Designing a nanobody against the flagellar protein FliS

The target was FliS from Lactobacillaceae, a member of a family of chaperones that hold flagellin before its export. The binder was a nanobody of 122 residues.

Target sequence: MGYQEVNNSYLKNQVMGASPIRLVIMLYEGAIRSMKIAKAAIEKQDVVQAHTQLVKAQKIIAELKNSVNPEVDVTISQNLVNLYDFCNEQLFQANLQKDSSLVDSAINTMTELLDSWKQLEQKKD

Starting nanobody: EVQLVESGGGVVQPGRSLRLSCAASGFTFSGYAMHWVRQAPGKGLEWIGNIQRDGDTNYNPSLKSLVTISRDDSTNTLYLQMNSLRAEDTAIYYCAYLPYMIGSSGDGRSSWGKGTLVTVSS

Structure prediction before any mutation:
Amino acid sequence: MGYQEVNNSYLKNQVMGASPIRLVIMLYEGAIRSMKIAKAAIEKQDVVQAHTQLVKAQKIIAELKNSVNPEVDVTISQNLVNLYDFCNEQLFQANLQKDSSLVDSAINTMTELLDSWKQLEQKKD
Amino acid sequence: EVQLVESGGGVVQPGRSLRLSCAASGFTFSGYAMHWVRQAPGKGLEWIGNIQRDGDTNYNPSLKSLVTISRDDSTNTLYLQMNSLRAEDTAIYYCAYLPYMIGSSGDGRSSWGKGTLVTVSS
């Protein structure tokens, strides 16, 4: 099940103004920014900055996860939750191991989801 | 009905400080992370930061040293403290939260306040 399908099905069951999608996009961008700062910090062996930025990203992703209603299309909602859980596990392990490739894994996943949200926002109704 | 009402905006001189408030009602305020977002004239929306349910904060890195977000769950009030204000801080300031997204809860308008205008001018 692709990222765009997950996002489209989730939104189909909602009456959404532009504001909720806009805030979701801002949260994604904030999380990705923190992950990129953390990746650079790991590569420079700045463990304090890496920890700080990874934790910030994990908290943003946890907020996104908590906004998903599991009663809306159980399969699609669960897939979205699983993607958020995957990202947070990668970031947790990246922090423990100081492994920037695990940060890249989470960045790539969140970036693909962000692109899908942006495409939905651009389809004006 | 969910309502978010920002207040505390106005005209201030550069270098001064200002504290904005957001009064929340119609939802369990203590159960959500709360966000501040602003829109300067002619620009898009800019995320300022958030405060989690447990009080932990995240800030836009470009604004981190200039802003402090706090919350008072006993009065359902969110705060934004801004220091060393500059002309580029002129904007409409909104509070917002990400609602539990189901079809019958929260409308798009109600997840954001109406905004309060801050004008930084000498």

The site was mostly helical. It offered a hydrophobic patch around target L23, V24, M26 and L27, a stretch where target K56, K59 and E63 flanked I60, and an edge running from target N66 and S67 into a loop at V68 and N69. The nanobody met this surface with its framework and its binding loops, CDR1, CDR2 and CDR3. Numbering ran sequentially along each chain and followed no antibody scheme.

All structures and outcomes here were predictions from a structural model, plausible but never verified by measurement. Each trial edited the best design so far, called the incumbent, and was compared with it.

1. The edit was I to E at position 102 in CDR3, where the isoleucine had only grazed target N69 and V72. The variant underperformed in silico, and the starting design remained the incumbent. The complex could not be modelled reliably, so no contacts could be assigned to the glutamate. A charged group is costly to take out of water, and this position may have preferred a nonpolar one.

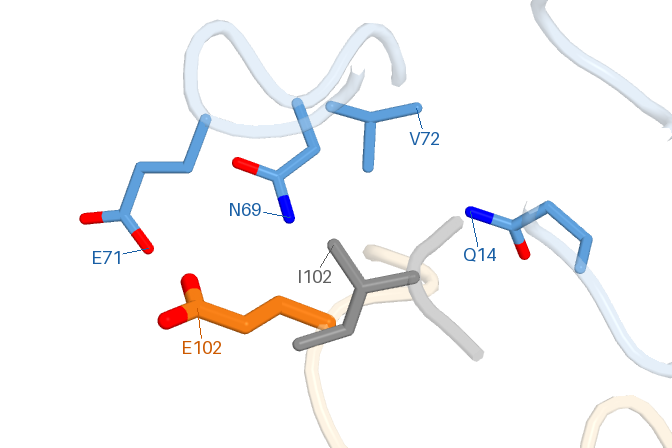
I to E at position 102, laid onto the earlier design's pose, with the old side chain in gray, the new one in orange and target Q14, N69, E71 and V72 in blue. The close-ups each come from a single predicted structure, whose polar contacts are dashed; the description keeps to bonds found in a majority of the models.

2. The edit was D to E at position 56 in CDR2. The aspartate had rested against target K59 and formed a salt bridge with it. Predicted affinity decreased, and the edit was dropped. The variant had no dependable placement on the target. Since glutamate kept the charge and added only a methylene group, the reach of the acid probably mattered as well as its sign.

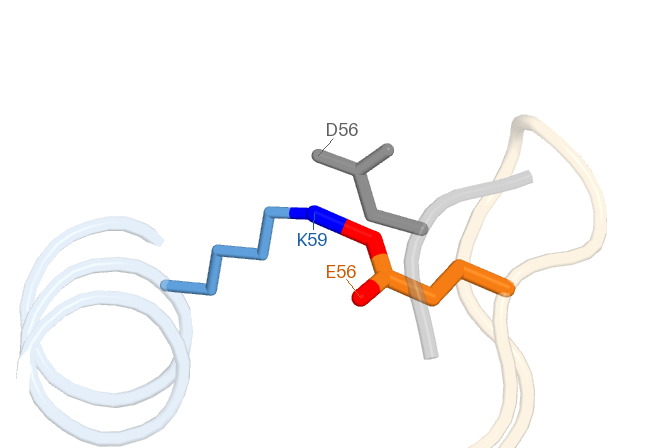
D to E at binder position 56, shown with target K59.

3. This trial combined Q to F at position 52 in CDR2 with I to F at position 102 and G to D at position 103 in CDR3. The glutamine had brushed target K59 and E63, the isoleucine had brushed target N69 and V72, and the glycine had lacked a regular partner. The variant was far superior by the score and became the incumbent with all three edits. In a shifted pose, binder F52 lay against target K59 and I60, and binder F102 against target W117 and L120, while binder D103 made no lasting contact. Binder I92 also gained target Y10, and binder M101 gained packing against target S67 and W117. The aromatic rings plausibly buried more nonpolar surface, but this trial alone could not divide the credit.

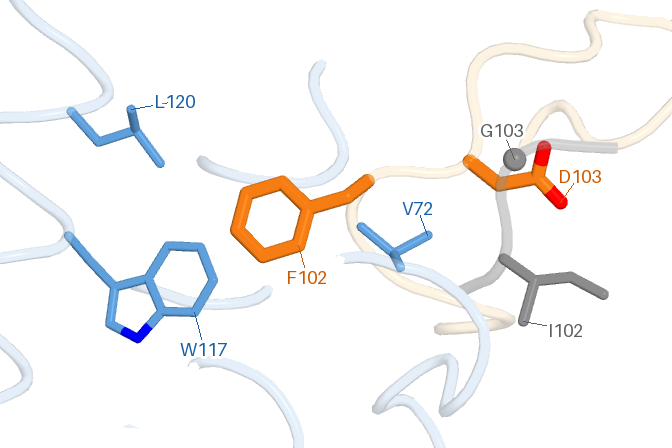
I to F at position 102 and G to D at position 103, with target V72, W117 and L120 and the old binder laid onto the new pose.

4. The edits were A to K at position 33 and H to L at position 35 in CDR1, with Y to K at position 97 in CDR3. The alanine had touched target E63. The histidine had hydrogen-bonded to that glutamate while lying against target L23 and L27, and the tyrosine had skimmed target L23. The combination was predicted to be strongly deleterious and was discarded. No credible pose emerged. Leucine could not supply the histidine's hydrogen bond, and the lysine at 97 may have brought charge too near the hydrophobic patch, though neither effect was isolated.

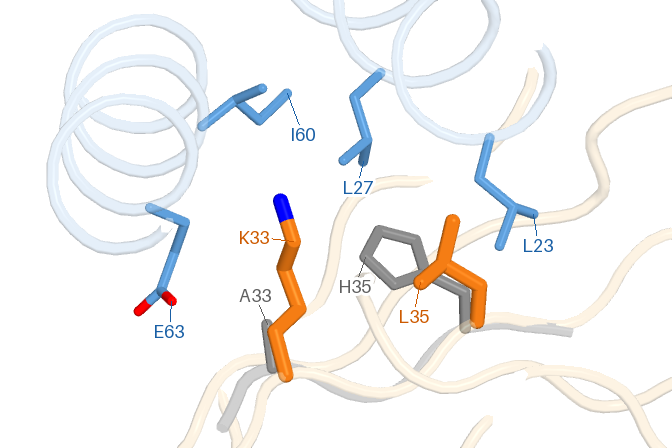
H to L at position 35 and A to K at position 33, with target L23, L27, I60 and E63.

5. The edit was M to A at position 101 in CDR3. The methionine had contacted target V24, S67, V68 and W117, and its backbone had hydrogen-bonded to that of target S67. Predicted affinity increased, and the variant became the incumbent. The alanine kept the backbone bond and sat against target N69. Binder F102 gained contact with target P20 and its own backbone bond to target S67, while binder Y100 lost its packing along target S67, V68 and N69. Removing bulk may have let the loop settle into better backbone pairing with the target.

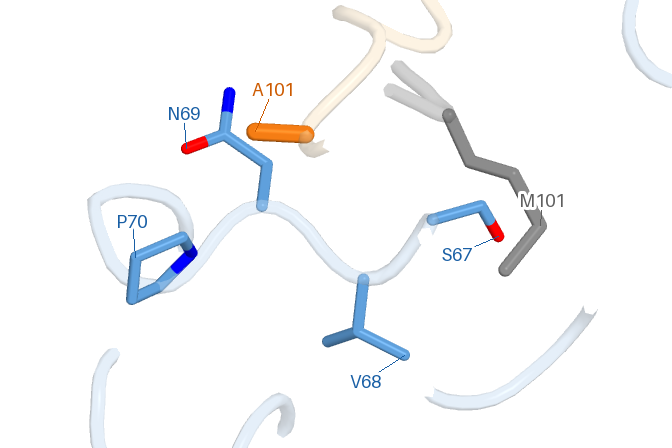
M to A at position 101, with target S67, V68, N69 and P70 and the old binder laid onto the new pose.

6. This trial joined D to A at position 56 in CDR2 with Y to L at position 100 and A to G at position 101 in CDR3. The aspartate had paired with target K59, and the tyrosine had grazed target N66 and S67. The alanine had touched target N69 and bonded to the backbone of target S67. The variant underperformed by a wide margin in silico, so the incumbent stood. The binder shifted, and its A56 only brushed target K59. Binder L100 lay against target S67 and N69 and binder G101 kept its backbone bond, but hydrogen bonds from binder T57 to target K56 and from binder F102 to target S67 disappeared. The missing salt bridge and a more flexible loop could both have contributed.

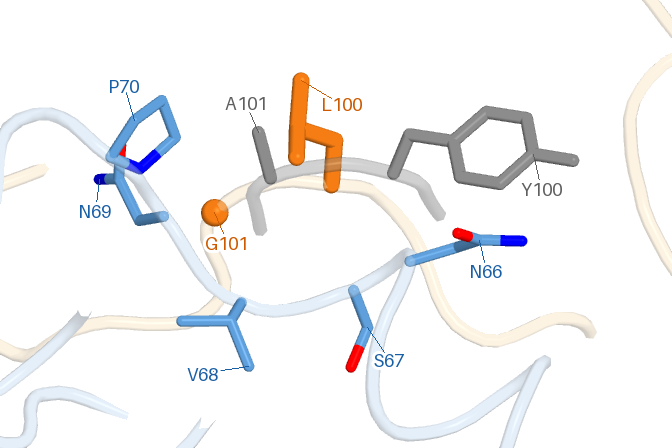
A to G at position 101 and Y to L at position 100, with target N66, S67, V68, N69 and P70.

7. The edit was P to T at position 99 in CDR3, where the proline had made only glancing contact with target S67. It was computed to be unfavorable and was not kept. The threonine lightly touched target P20 and S67 in an altered pose. Binder Y100 gained packing against target S67 and V68, but binder L98, A101 and F102 lost theirs against target L64, N69 and P20, respectively. Proline restricts the backbone, so it had probably served to position its neighbors.

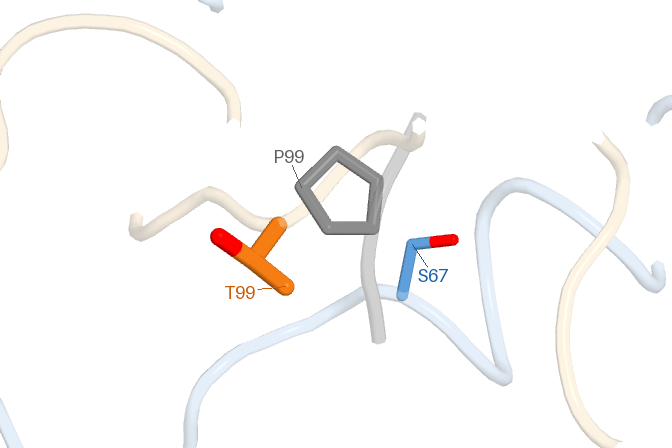
P to T at position 99, shown with target S67.

8. The edit was Y to F at position 97 in CDR3, removing the hydroxyl from a residue that had skimmed target L23. The variant was inferior by the score, and the tyrosine stayed. Phenylalanine touched the same leucine just as lightly, so the contacts did not explain the result.

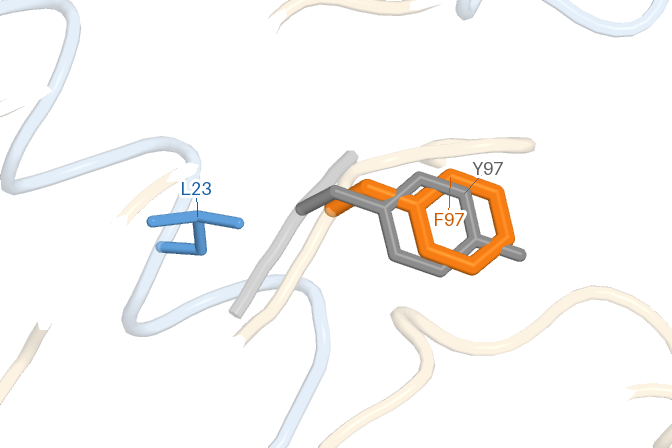
Y to F at position 97, shown with target L23.

9. The edits, all in CDR3, were Y to L at position 100, A to G at position 101 and R to D at position 109. The tyrosine had grazed target N66 and S67, the alanine had engaged target S67 and N69, and the arginine had leaned on target V15. Predicted affinity decreased, and none was retained. Binder L100 made only faint contact from target N66 to N69, and binder D109 brushed target A18. Binder G101 kept its backbone bond to target S67, but binder F102 lost its own, while binder L45 gained target G17. The larger fall in trial 6, which shared the edits at 100 and 101, hinted that removing binder D56 had carried a separate cost.

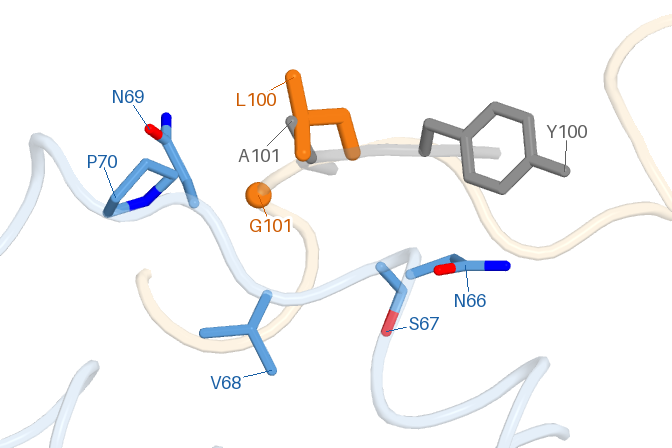
A to G at position 101 and Y to L at position 100, beside target N66, S67, V68, N69 and P70.

10. The edit was D to F at position 56 in CDR2, replacing a salt-bridge partner of target K59. It was computed to be highly unfavorable and was rejected. The ring lay against target K56 and K59, but binder T57 lost its hydrogen bond to target K56 and binder L98 lost contact with target L64. Packing apparently could not replace the charge pair. Together with the glutamate and alanine variants, this pointed to a need for a short acidic side chain.

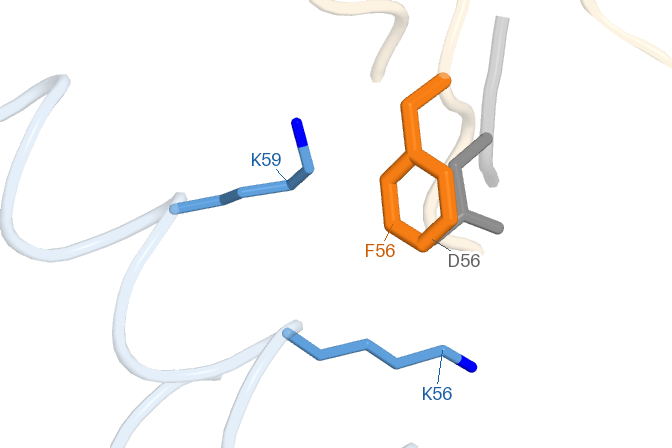
D to F at binder position 56, with target K56 and K59.

11. The edit was A to N at position 33 in CDR1, where the incumbent's alanine had scarcely reached target E63. The variant outperformed the incumbent in silico and replaced it. The asparagine both rested against target E63 and hydrogen-bonded to it. As the pose moved, binder F52 gained target K56, binder R109 gained target P20 and binder S110 gained target L23. Binder F102 gave up target P20 and its backbone bond to target S67. A neutral donor long enough to reach the carboxylate likely helped, although the rearrangement may have shared in the gain.

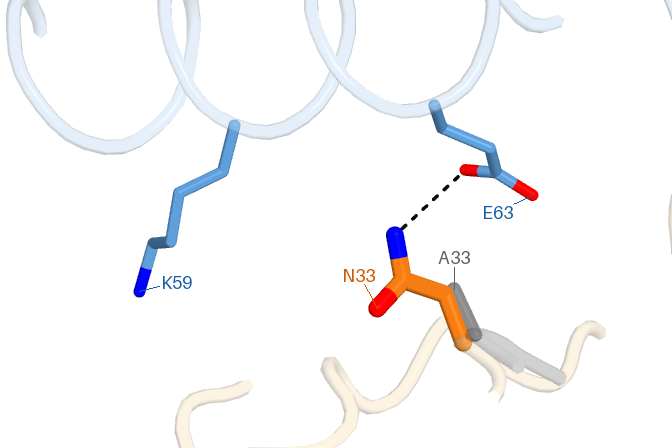
A to N at binder position 33, with target K59 and E63.

12. The edit was D to R at position 107 in CDR3, reversing the charge of a residue that had lightly touched target N69. It was predicted to be neutral, and the incumbent was kept. The arginine formed a salt bridge with target E71. Water competes well for exposed charges, which may explain why the new pair brought no clear benefit.

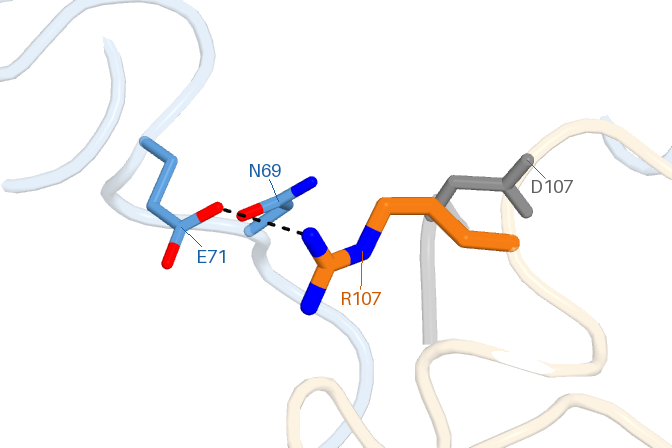
D to R at position 107, with target N69 and E71.

13. This trial combined H to D at position 35 in CDR1 with F to D at position 52 and T to D at position 57 in CDR2. The histidine had contacted target L23 and L27 and bonded to target E63. The phenylalanine had covered target K56, K59 and I60, and the threonine had made a backbone hydrogen bond to target K56. Predicted affinity decreased sharply, and the edits were set aside. The model could not place the variant with any certainty. An acid at 35 may have repelled target E63, and one at 52 would have removed the ring's packing, but the effects could not be separated.

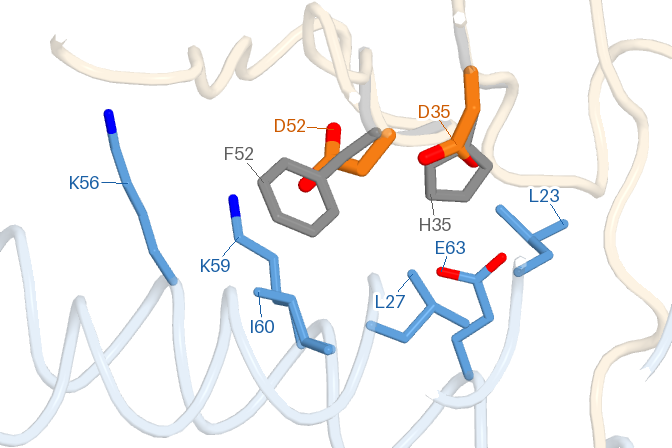
H to D at position 35 and F to D at position 52, laid onto the earlier design's pose, with target L23, L27, K56, K59, I60 and E63.

14. The edit was F to P at position 52 in CDR2, where the ring had lain across target K56, K59 and I60. The variant was far inferior by the score and was not adopted. It yielded no trustworthy pose. Proline offered less surface and constrained the backbone, so either lost packing or a distorted loop could have been responsible.

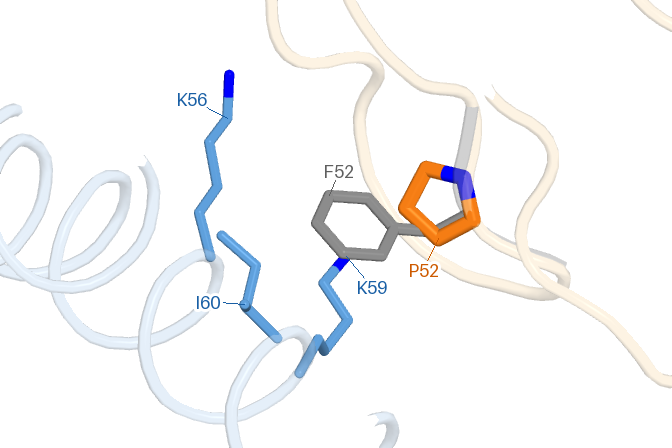
F to P at position 52, laid onto the earlier design's pose, with target K56, K59 and I60.

15. The edit was F to Q at position 52, returning the starting residue to the spot that faced target K56, K59 and I60. It was predicted to be severely deleterious, and the phenylalanine stayed. Again the complex had no reliable arrangement. This reversal isolated one edit from trial 3 and showed that the incumbent's predicted advantage depended on it. Glutamine lacked proline's backbone constraint, so the likeliest shared cause was loss of the ring, which suited the target's isoleucine and the hydrocarbon stems of its lysines.

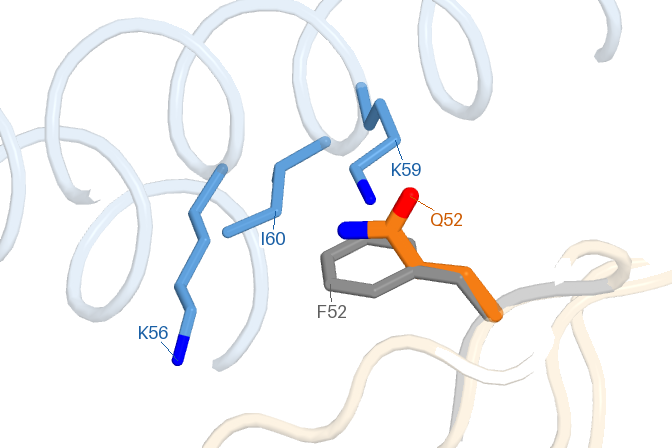
F to Q at position 52, laid onto the earlier design's pose, with target K56, K59 and I60.

16. The edit was G to S at position 108 in CDR3, where the glycine had grazed target S67. Predicted affinity was essentially unchanged, and the incumbent remained. The serine found no consistent partner. The pose shifted, and binder W112 gained a hydrogen bond to the backbone of target S19, while binder R109 and S110 lost target P20 and L23, respectively. These changes may have roughly cancelled.

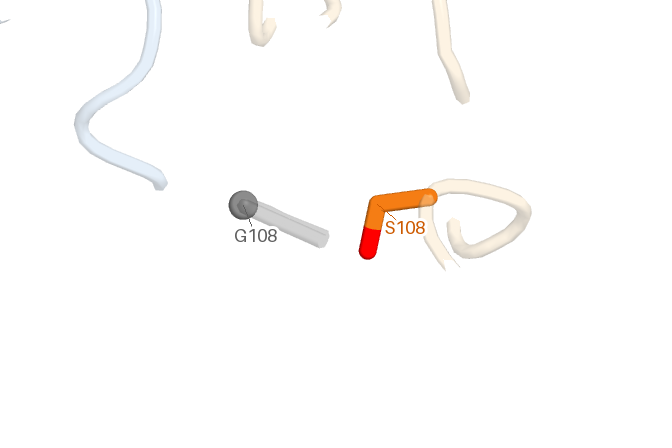
G to S at position 108, with the old binder laid onto the new pose and no target residue near enough to be drawn.

The best design overall came from trial 11. It far outperformed the start in silico, and its interface was predicted with confidence. It carried A to N at position 33, Q to F at position 52, M to A at position 101, I to F at position 102 and G to D at position 103.

Final nanobody: EVQLVESGGGVVQPGRSLRLSCAASGFTFSGYNMHWVRQAPGKGLEWIGNIFRDGDTNYNPSLKSLVTISRDDSTNTLYLQMNSLRAEDTAIYYCAYLPYAFDSSGDGRSSWGKGTLVTVSS

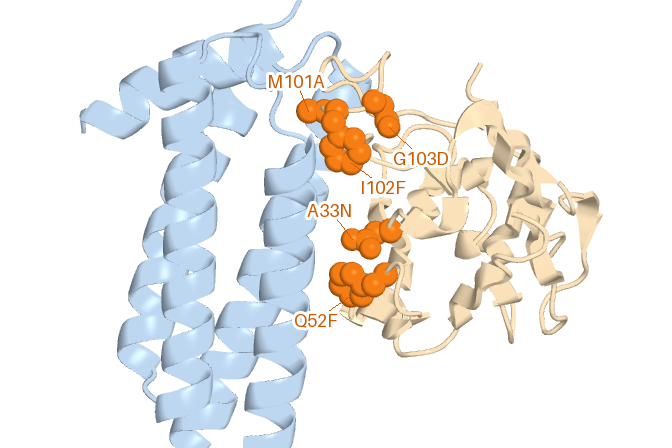
The whole final complex, with the target in pale blue, the binder in pale orange and the side chains that differed from the start as orange spheres.

Against the charged stretch of FliS, the predictions favored a phenylalanine at binder position 52 to cover target K56, K59 and I60, and an aspartate at binder position 56 to pair with target K59, as binder D54 also did. Target E63 was best served by hydrogen-bond donors, binder N33 and H35. The hydrophobic patch was covered by binder H35, L98, S110 and W112, with framework V37, L45 and W47 on target M26, although most of these were never varied. In CDR3, the predictions favored tyrosine at 97, proline at 99 and a small alanine at 101, whose backbone paired with that of target N66 in the final model. Binder F102 and D103 were carried along without a separate test.

The predictions disfavored removing the ring at binder position 52, lengthening or neutralizing the acid at 56, and placing glutamate at 102. Combinations that replaced binder H35 or put glycine at 101 also fared poorly. Neither an extra salt bridge from binder position 107 nor a serine at 108 brought a computed gain.